Design review of a minibinder against an NYN domain-containing protein

The target was an NYN domain-containing protein from an Elusimicrobiota bacterium.

Target sequence: MNKRLSSKATQYLLDASNFARRFPGGHGFSADLAEAEFLGWIEDLTGLPAFASSGFRVYFDGPFRELRLRGHHAAWCPRNRDQVSVTFNEGRTADEALLETGEFLLSCGVRALLVTSDRGLQSAAGVRGIGWLSCEDFYKLCRAELRRESR

Starting binder sequence: MSDNVRRVRFIAHYDKDGTDKLMRDTLYLPRSATADDLREVIEWMVGTTDISVTDDDLRAALADPDIVLQVIVH

Predicted complex (target, then binder):
């Protein structure tokens, strides 16, 4: 049985800083520049058929800062046609933001997956009925999708 | 250019099985954003247009970053 990401419309909830720490240097994400590189990688995913009806909710630690995503202006704000939303955790933990958003999306009947390898956060998601994928599994499945669509 | 961004904190209030629940988030909009722009972004974030928030509240939140915008999601 081949493992693949579901084609169902899904909101993927991502802690960008946590993800980058798990894949340092080996995936185009440096510790010092991981944010812009990570967003570039996410943008590549949005072009894949597997994600055509899906979105990415991306959370960065720390204060607001200007990040570029293929020519986007400093004001990062979700738009109707954007598959990526970017938020900065300016006084709350990433865990708080991810769990609140995940629980909300479930209440609306929206499929949401929390991407994390933190066992505590996985347990907290499970208690709330929020699905999750490990960072390793998510990365592996995304790499497989990228290889299928190379060119 | 560095102060061309408006920060809007909001709380979405929703019901889950008879229990009032909250979802908090922060939005970053261009300084030129209108109340209509903010409403559209909130609707995108919450995945529905079935929300309660007034234009006056939207404008206030755009003008004052210390205001936490309250939105009811139905």
């Amino acid at each position: 049985m081949n493992k693949r990401l579901s084609s169902k419309a899904t909101q993927y909830l991502l802690d960008a800083s946590n993800f980058a720490r798990r894949f340092p240097g080996g995936h185009g994400f440096s510790a010092d520049l991981a944010e812009a590189e990570f967003l570039g990688w996410i943008e590549d995913l949005t072009g894949l058929p597997a994600f055509a009806s899906s979105g990415f909710r991306v959370y960065f630690d720390g204060p607001f800062r200007e990040l570029r995503l293929r020519g986007h202006h400093a004001a990062w704000c979700p738009r109707n046609r954007d598959q990526v939303s970017v938020t900065f955790n300016e006084g709350r933990t990433a865990d708080e933001a991810l769990l609140e958003t995940g629980e909300f999306l479930l209440s609306c009947g929206v499929r949401a997956l929390l991407v994390t390898s933190d066992r505590g956060l996985q347990s907290a998601a499970g208690v709330r009925g929020i699905g999750w994928l490990s960072c390793e599994d998510f990365y592996k499945l995304c790499r497989a999708e990228l290889r299928r669509e190379s060119r | 250019m560095s102060d061309n961004v408006r920060r809007v904190r909001f709380i979405a209030h929703y019901d889950k099985d008879g229990t009032d629940k909250l979802m908090r988030d922060t939005l970053y909009l261009p300084r030129s954003a209108t109340a209509d722009d903010l409403r559209e972004v909130i609707e995108w974030m919450v995945g529905t247009t079935d929300i309660s928030v007034t234009d006056d509240d939207l404008r206030a939140a755009l003008a004052d970053p210390d205001i936490v915008l309250q939105v009811i999601v139905h």

Every structure and binding outcome described here was computed, not measured.

The first variant made the binder swaps M45E and G47Q. Met45, in the first helix, had a backbone hydrogen bond to target Arg57, while the loop residue Gly47 had no steady partner. Predicted binding was stronger, and this became the incumbent, the base for further swaps. Glu45 kept the bond and added a salt bridge to Arg57, Gln47 met target Val110, and binder Trp44 gained a backbone bond to Arg57. Charge pairing, added packing or both may have helped.

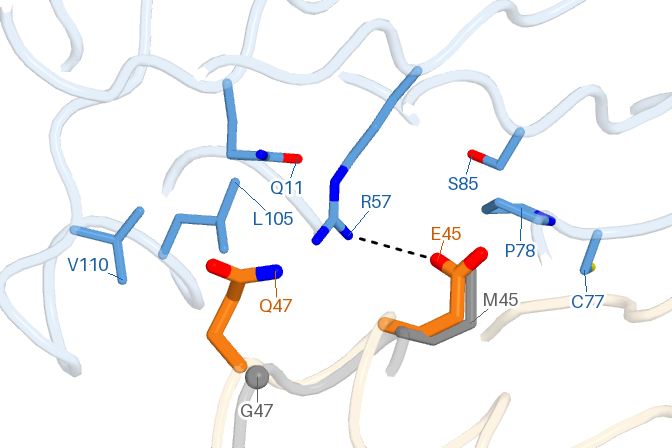
M45E and G47Q near target Arg57 and Val110, with old side chains gray, new ones orange and target residues blue. Dashes in these pictures mark polar contacts in a single prediction; the description keeps to bonds found in a majority of the models.

Y28D replaced a second-strand tyrosine that lay against target Phe64, Ala75 and Phe88, hydrogen-bonded to Glu90 and paired backbones with Cys77. Predicted binding was far weaker, with no reliable placement on the target. Aspartate probably could not cover this aromatic patch as tyrosine had.

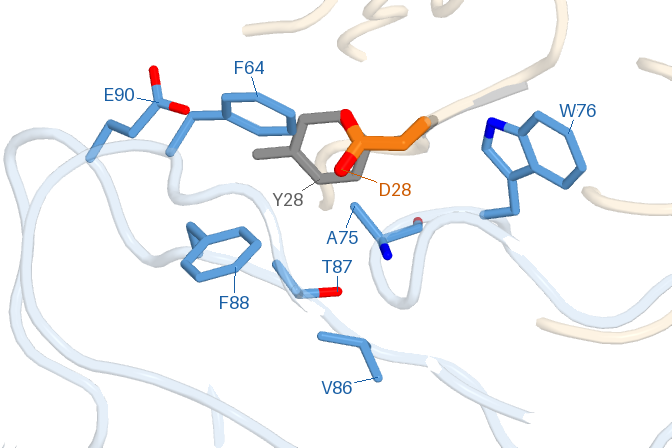
Y28D overlaid on the earlier pose, near target Phe64, Phe88 and Glu90.

On the same strand, P30F changed a proline resting on target Trp76. The variant was predicted to bind much more weakly, and its position was uncertain. Phenylalanine may have been too bulky, or proline's backbone constraint may have mattered.

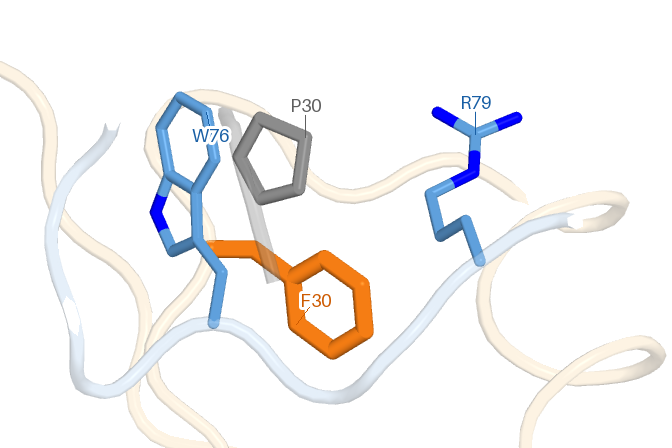
P30F on the earlier pose, beside target Trp76 and Arg79.

R24K altered an arginine with backbone hydrogen bonds to target Arg92 and Glu100, packing against the former and a salt bridge to the latter. Predicted binding was essentially unchanged, so the incumbent stayed. Lysine lost the bond and packing with Arg92 but kept both links to Glu100, suggesting that either positive side chain could serve.

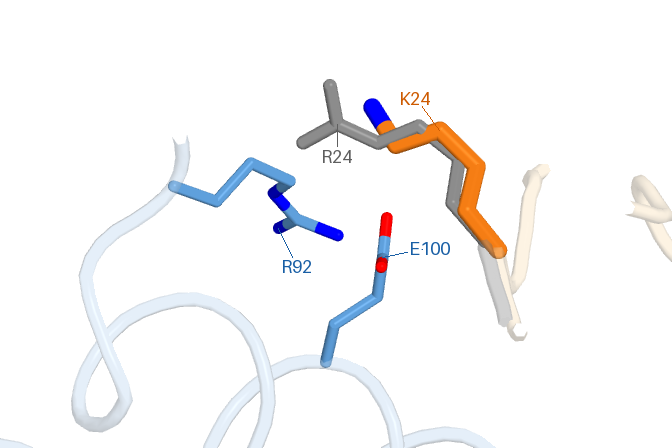
R24K beside target Arg92 and Glu100.

M23I, L29N, D37E and E45A came together. Binder Met23 had touched target Glu100 and Phe104, Leu29 and Asp37 had grazed target Trp76 and Arg79 respectively, and Glu45 had paired with target Arg57. Predicted binding weakened sharply, leaving no dependable complex. Removing the salt bridge was one plausible cause among several.

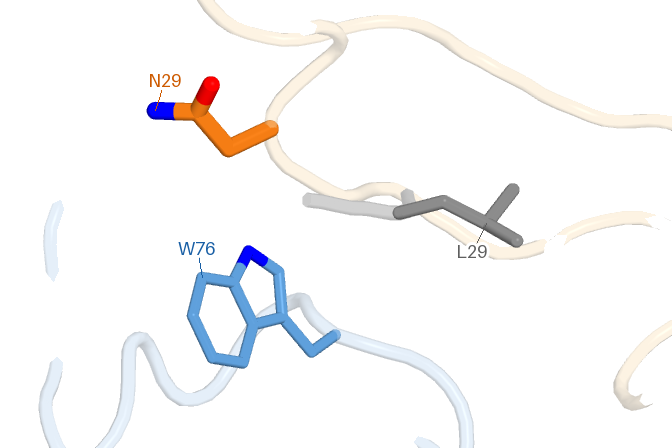
L29N on the earlier pose, beside target Trp76.

K21H and Y28T replaced the lysine paired with target Glu103 and the tyrosine on the target's aromatic patch. Much weaker binding was predicted, without a settled arrangement. Threonine lacks a ring and histidine is mostly neutral, so both sites may have suffered.

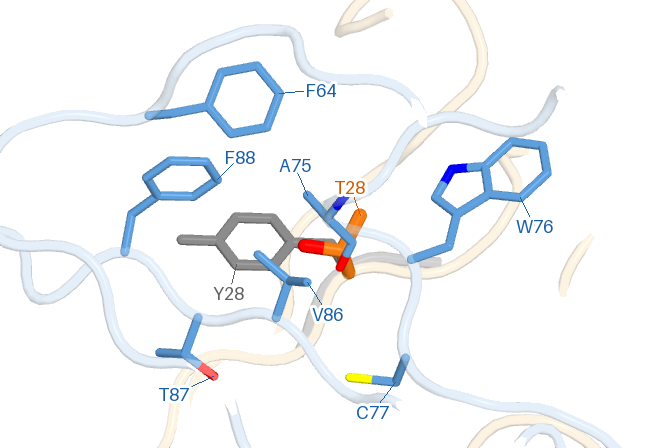
Y28T on the earlier pose, near target Phe64 and Phe88.

L22Y and Y28L changed a leucine that brushed target Glu100 and, again, the tyrosine against target Phe64 and Phe88. Predicted binding was far weaker, and the binder could not be placed reliably. Hydrophobicity alone may not have sufficed at position 28, though L22Y confounded that reading.

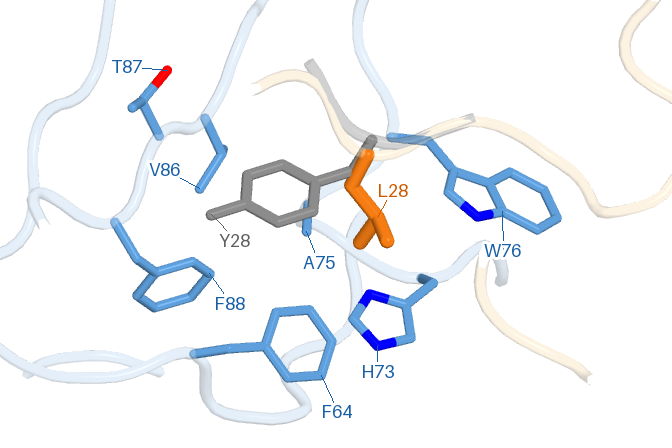
Y28L on the earlier pose, near target Phe64 and Phe88.

Another variant combined M23V, D25S, L29I and E45D. Binder Met23 had packed against target Glu100 and Phe104, and Glu45 had bridged to target Arg57. Asp25 had only skimmed target Thr87 and Arg92, as Leu29 had target Trp76. The prediction was for much weaker binding, with no trustworthy contacts. The shorter side chains at 23 and 45 might have fallen short of their partners, but neither was tested alone.

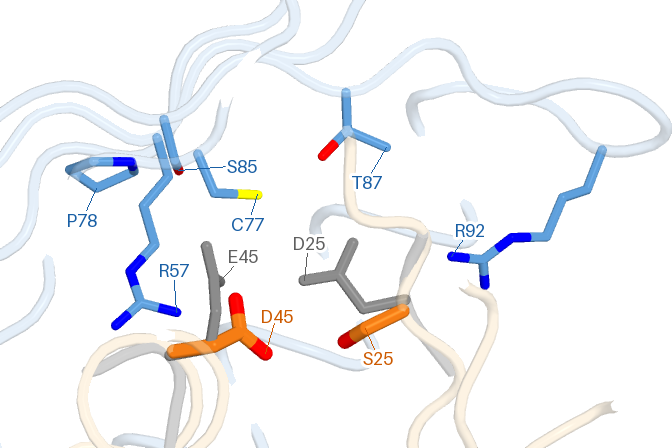
E45D and D25S on the earlier pose, near target Arg57, Thr87 and Arg92.

D25Y alone replaced the aspartate lightly touching target Thr87 and Arg92. Predicted binding became far weaker, and no convincing complex emerged. Those faint contacts did not explain the loss, although the site may have lacked room for a ring.

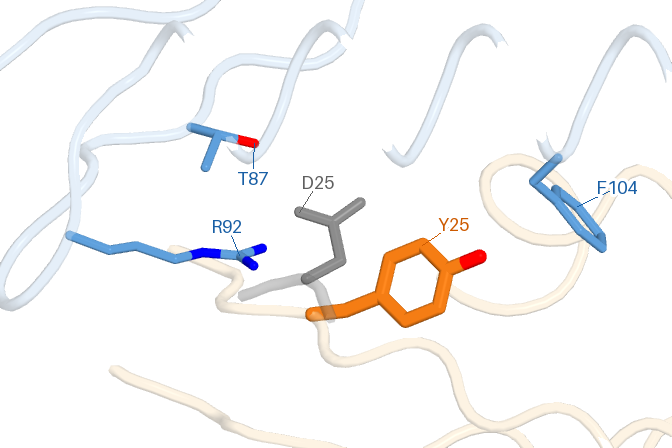
D25Y near target Thr87, Arg92 and Phe104.

R24K, Y28E, P30M and V41A altered residues touching the target's Arg92 and Glu100, aromatic patch, Trp76 and Cys77. Binding was predicted to be much weaker, and the placement was unresolved. R24K had been neutral alone, so suspicion fell on the others, particularly the already sensitive positions 28 and 30.

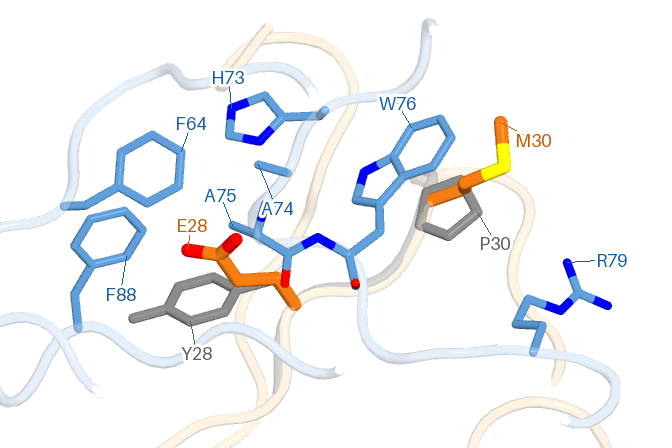
Y28E and P30M on the earlier pose, near target Phe64, Trp76 and Phe88.

Y28R put a positive charge where tyrosine had met target Phe64, Phe88 and Glu90. Far weaker predicted binding followed, without a credible docking position. Arginine could in principle have paired with Glu90, so ring shape and packing seemed to matter more than charge.

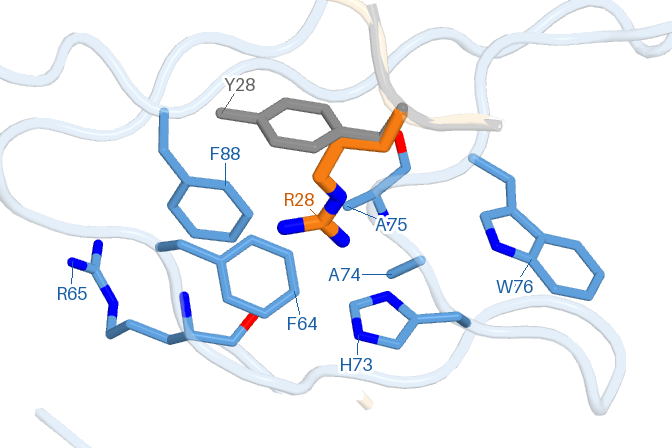
Y28R on the earlier pose, near target Phe64 and Phe88.

L22V shortened the second-strand leucine that grazed target Glu100. Predicted binding strengthened, making this the incumbent. Valine made equally little contact, while binder Glu45 gained a hydrogen bond to target Ser85. Local contacts did not explain the gain, but valine's preference for strands may have steadied the binder.

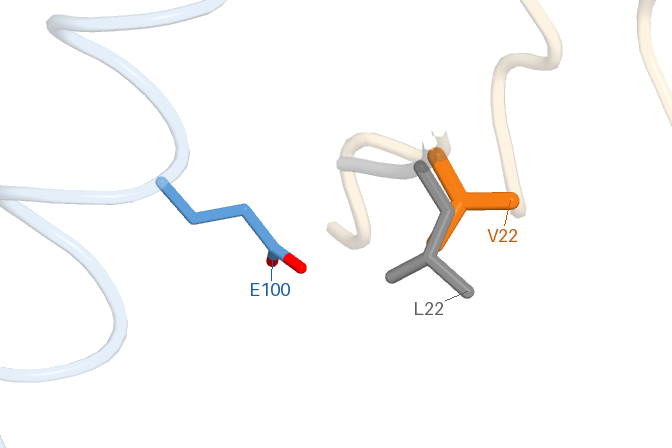
L22V beside target Glu100.

Y28W and E40M followed. In this incumbent, Tyr28 lay against target Phe64, Ala75, Thr87 and Phe88 and bonded to the Phe88 backbone, while binder Glu40 formed a salt bridge with target Arg79. Predicted binding was much weaker, with no well-defined complex. The larger ring may have fitted poorly, or the lost charge pair may have been responsible.

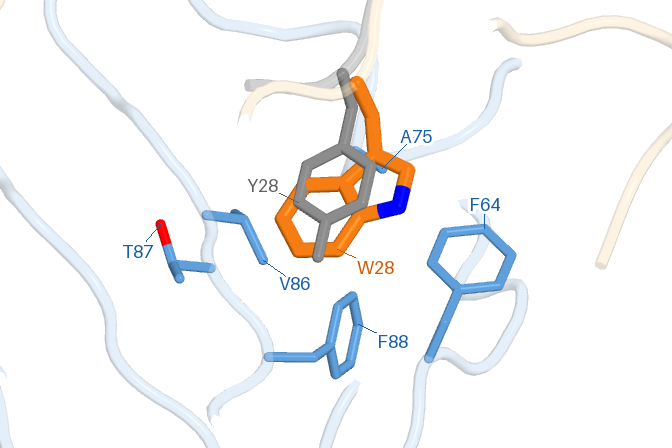
Y28W on the earlier pose, near target Phe64, Thr87 and Phe88.

R24A and V73P removed the arginine paired with target Glu100 and a third-strand valine touching target Phe104. The pair greatly weakened predicted binding and left the binder's position in doubt. Alanine cannot form a salt bridge and proline tends to disrupt strands, so either could have contributed.

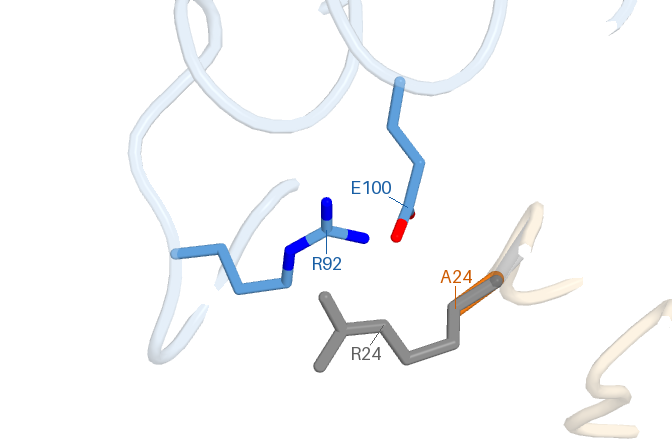
R24A on the earlier pose, beside target Arg92 and Glu100.

I11V, V41A, V46T and I72T were tried together. Of the old residues, only Val46 consistently touched the target in this incumbent, at Phe104. Stronger binding was predicted, and all four swaps were kept. Thr46, similar to valine in shape, still met Phe104, the other three made no steady contact, and binder Trp44 gained packing against target Gly55. The helix may have settled more favorably, but no single swap could be credited.

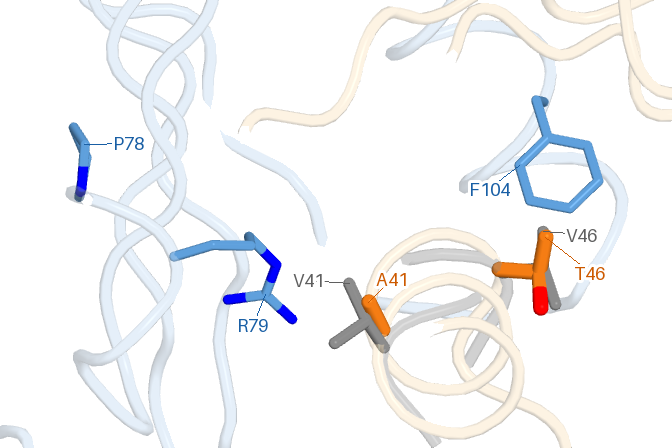
V46T and V41A near target Pro78, Arg79 and Phe104.

M23F, D25E, L27R and A41S came next. Binder Met23 had rested on target Thr101 and Phe104, Asp25 had hydrogen-bonded to target Thr87, and Leu27 and Ala41 had lacked steady partners. Predicted binding was weaker. Phe23 kept the same neighbors, Glu25 bridged to target Arg57, Arg27 brought a like charge near that arginine, and Ser41 brushed target Arg81. The binder shifted and made some new contacts, but its Tyr28 lost target Thr87 and the bond to Phe88, and its Trp44 lost target Gly55. Repulsion and displacement may have outweighed the gains.

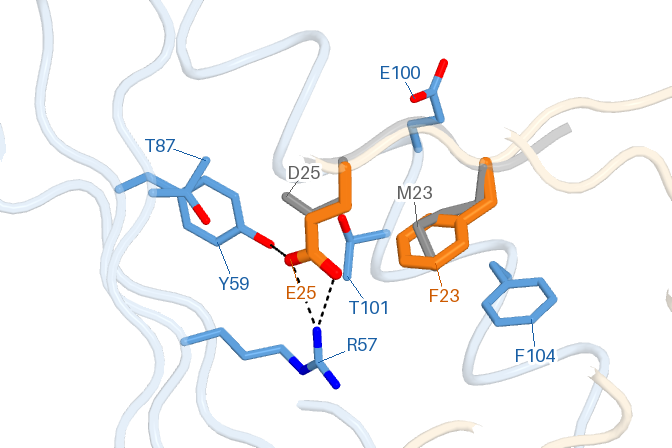
M23F and D25E near target Arg57, Thr87, Thr101 and Phe104.

Y14F and Q47M changed a first-strand tyrosine against target Phe104 and Ser107 and the loop glutamine against target Gln11 and Val110. Predicted binding came out far weaker. Both new residues retained those partners, Phe14 also reached target Cys108, and binder Ala12 met target Phe104, while Trp44 lost target Gly55. These modest changes did not explain so large a loss, though one or both of the removed polar groups may have mattered.

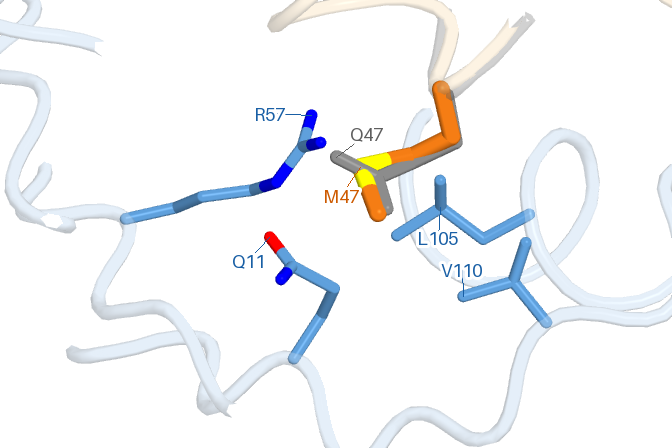
Q47M near target Gln11 and Val110.

The best design carried I11V, L22V, V41A, M45E, V46T, G47Q and I72T. Its predicted binding was far stronger than the starting design's, and its interface was modelled with confidence.

Final binder sequence: MSDNVRRVRFVAHYDKDGTDKVMRDTLYLPRSATADDLREAIEWETQTTDISVTDDDLRAALADPDIVLQVTVH

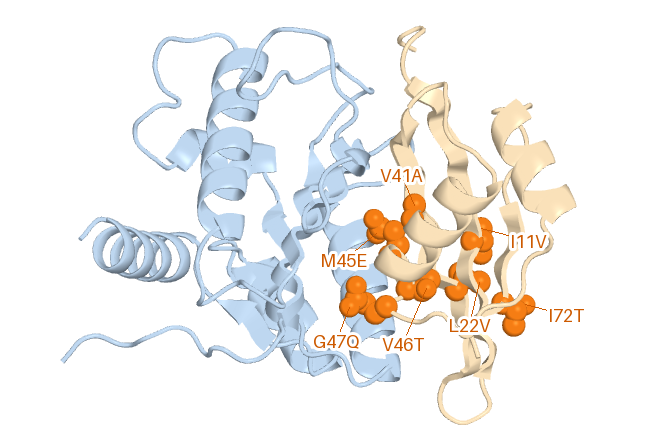
The whole final complex, with the target pale blue, the binder pale orange and side chains that differ from the start as orange spheres.

The predictions favored a binder with tyrosine at 28, covering target Phe64, Thr87 and Phe88. Every variant that replaced it had far weaker predicted binding, although only aspartate and arginine were tested alone. They also favored surrounding target Phe104 with the binder's aromatic Tyr14, flexible hydrophobic Met23 and small branched Thr46 and Val73. On the helix, the large ring of Trp44 and the negative charge of Glu45 engaged target Arg57 and Ser85, with the polar Gln47 reaching target Gln11 and Val110. Positive side chains at binder positions 7, 21 and 24 matched target Glu90, Glu103 and Glu100 respectively, and valine was preferred to leucine at binder position 22.

The predictions argued against putting large rings in place of binder Asp25 or Pro30. Less firmly, because the swaps came in groups, they disfavored removing salt bridges, placing a positive charge beside target Arg57, putting proline in the binder's third strand, and stripping the polar groups from its Tyr14 and Gln47 together.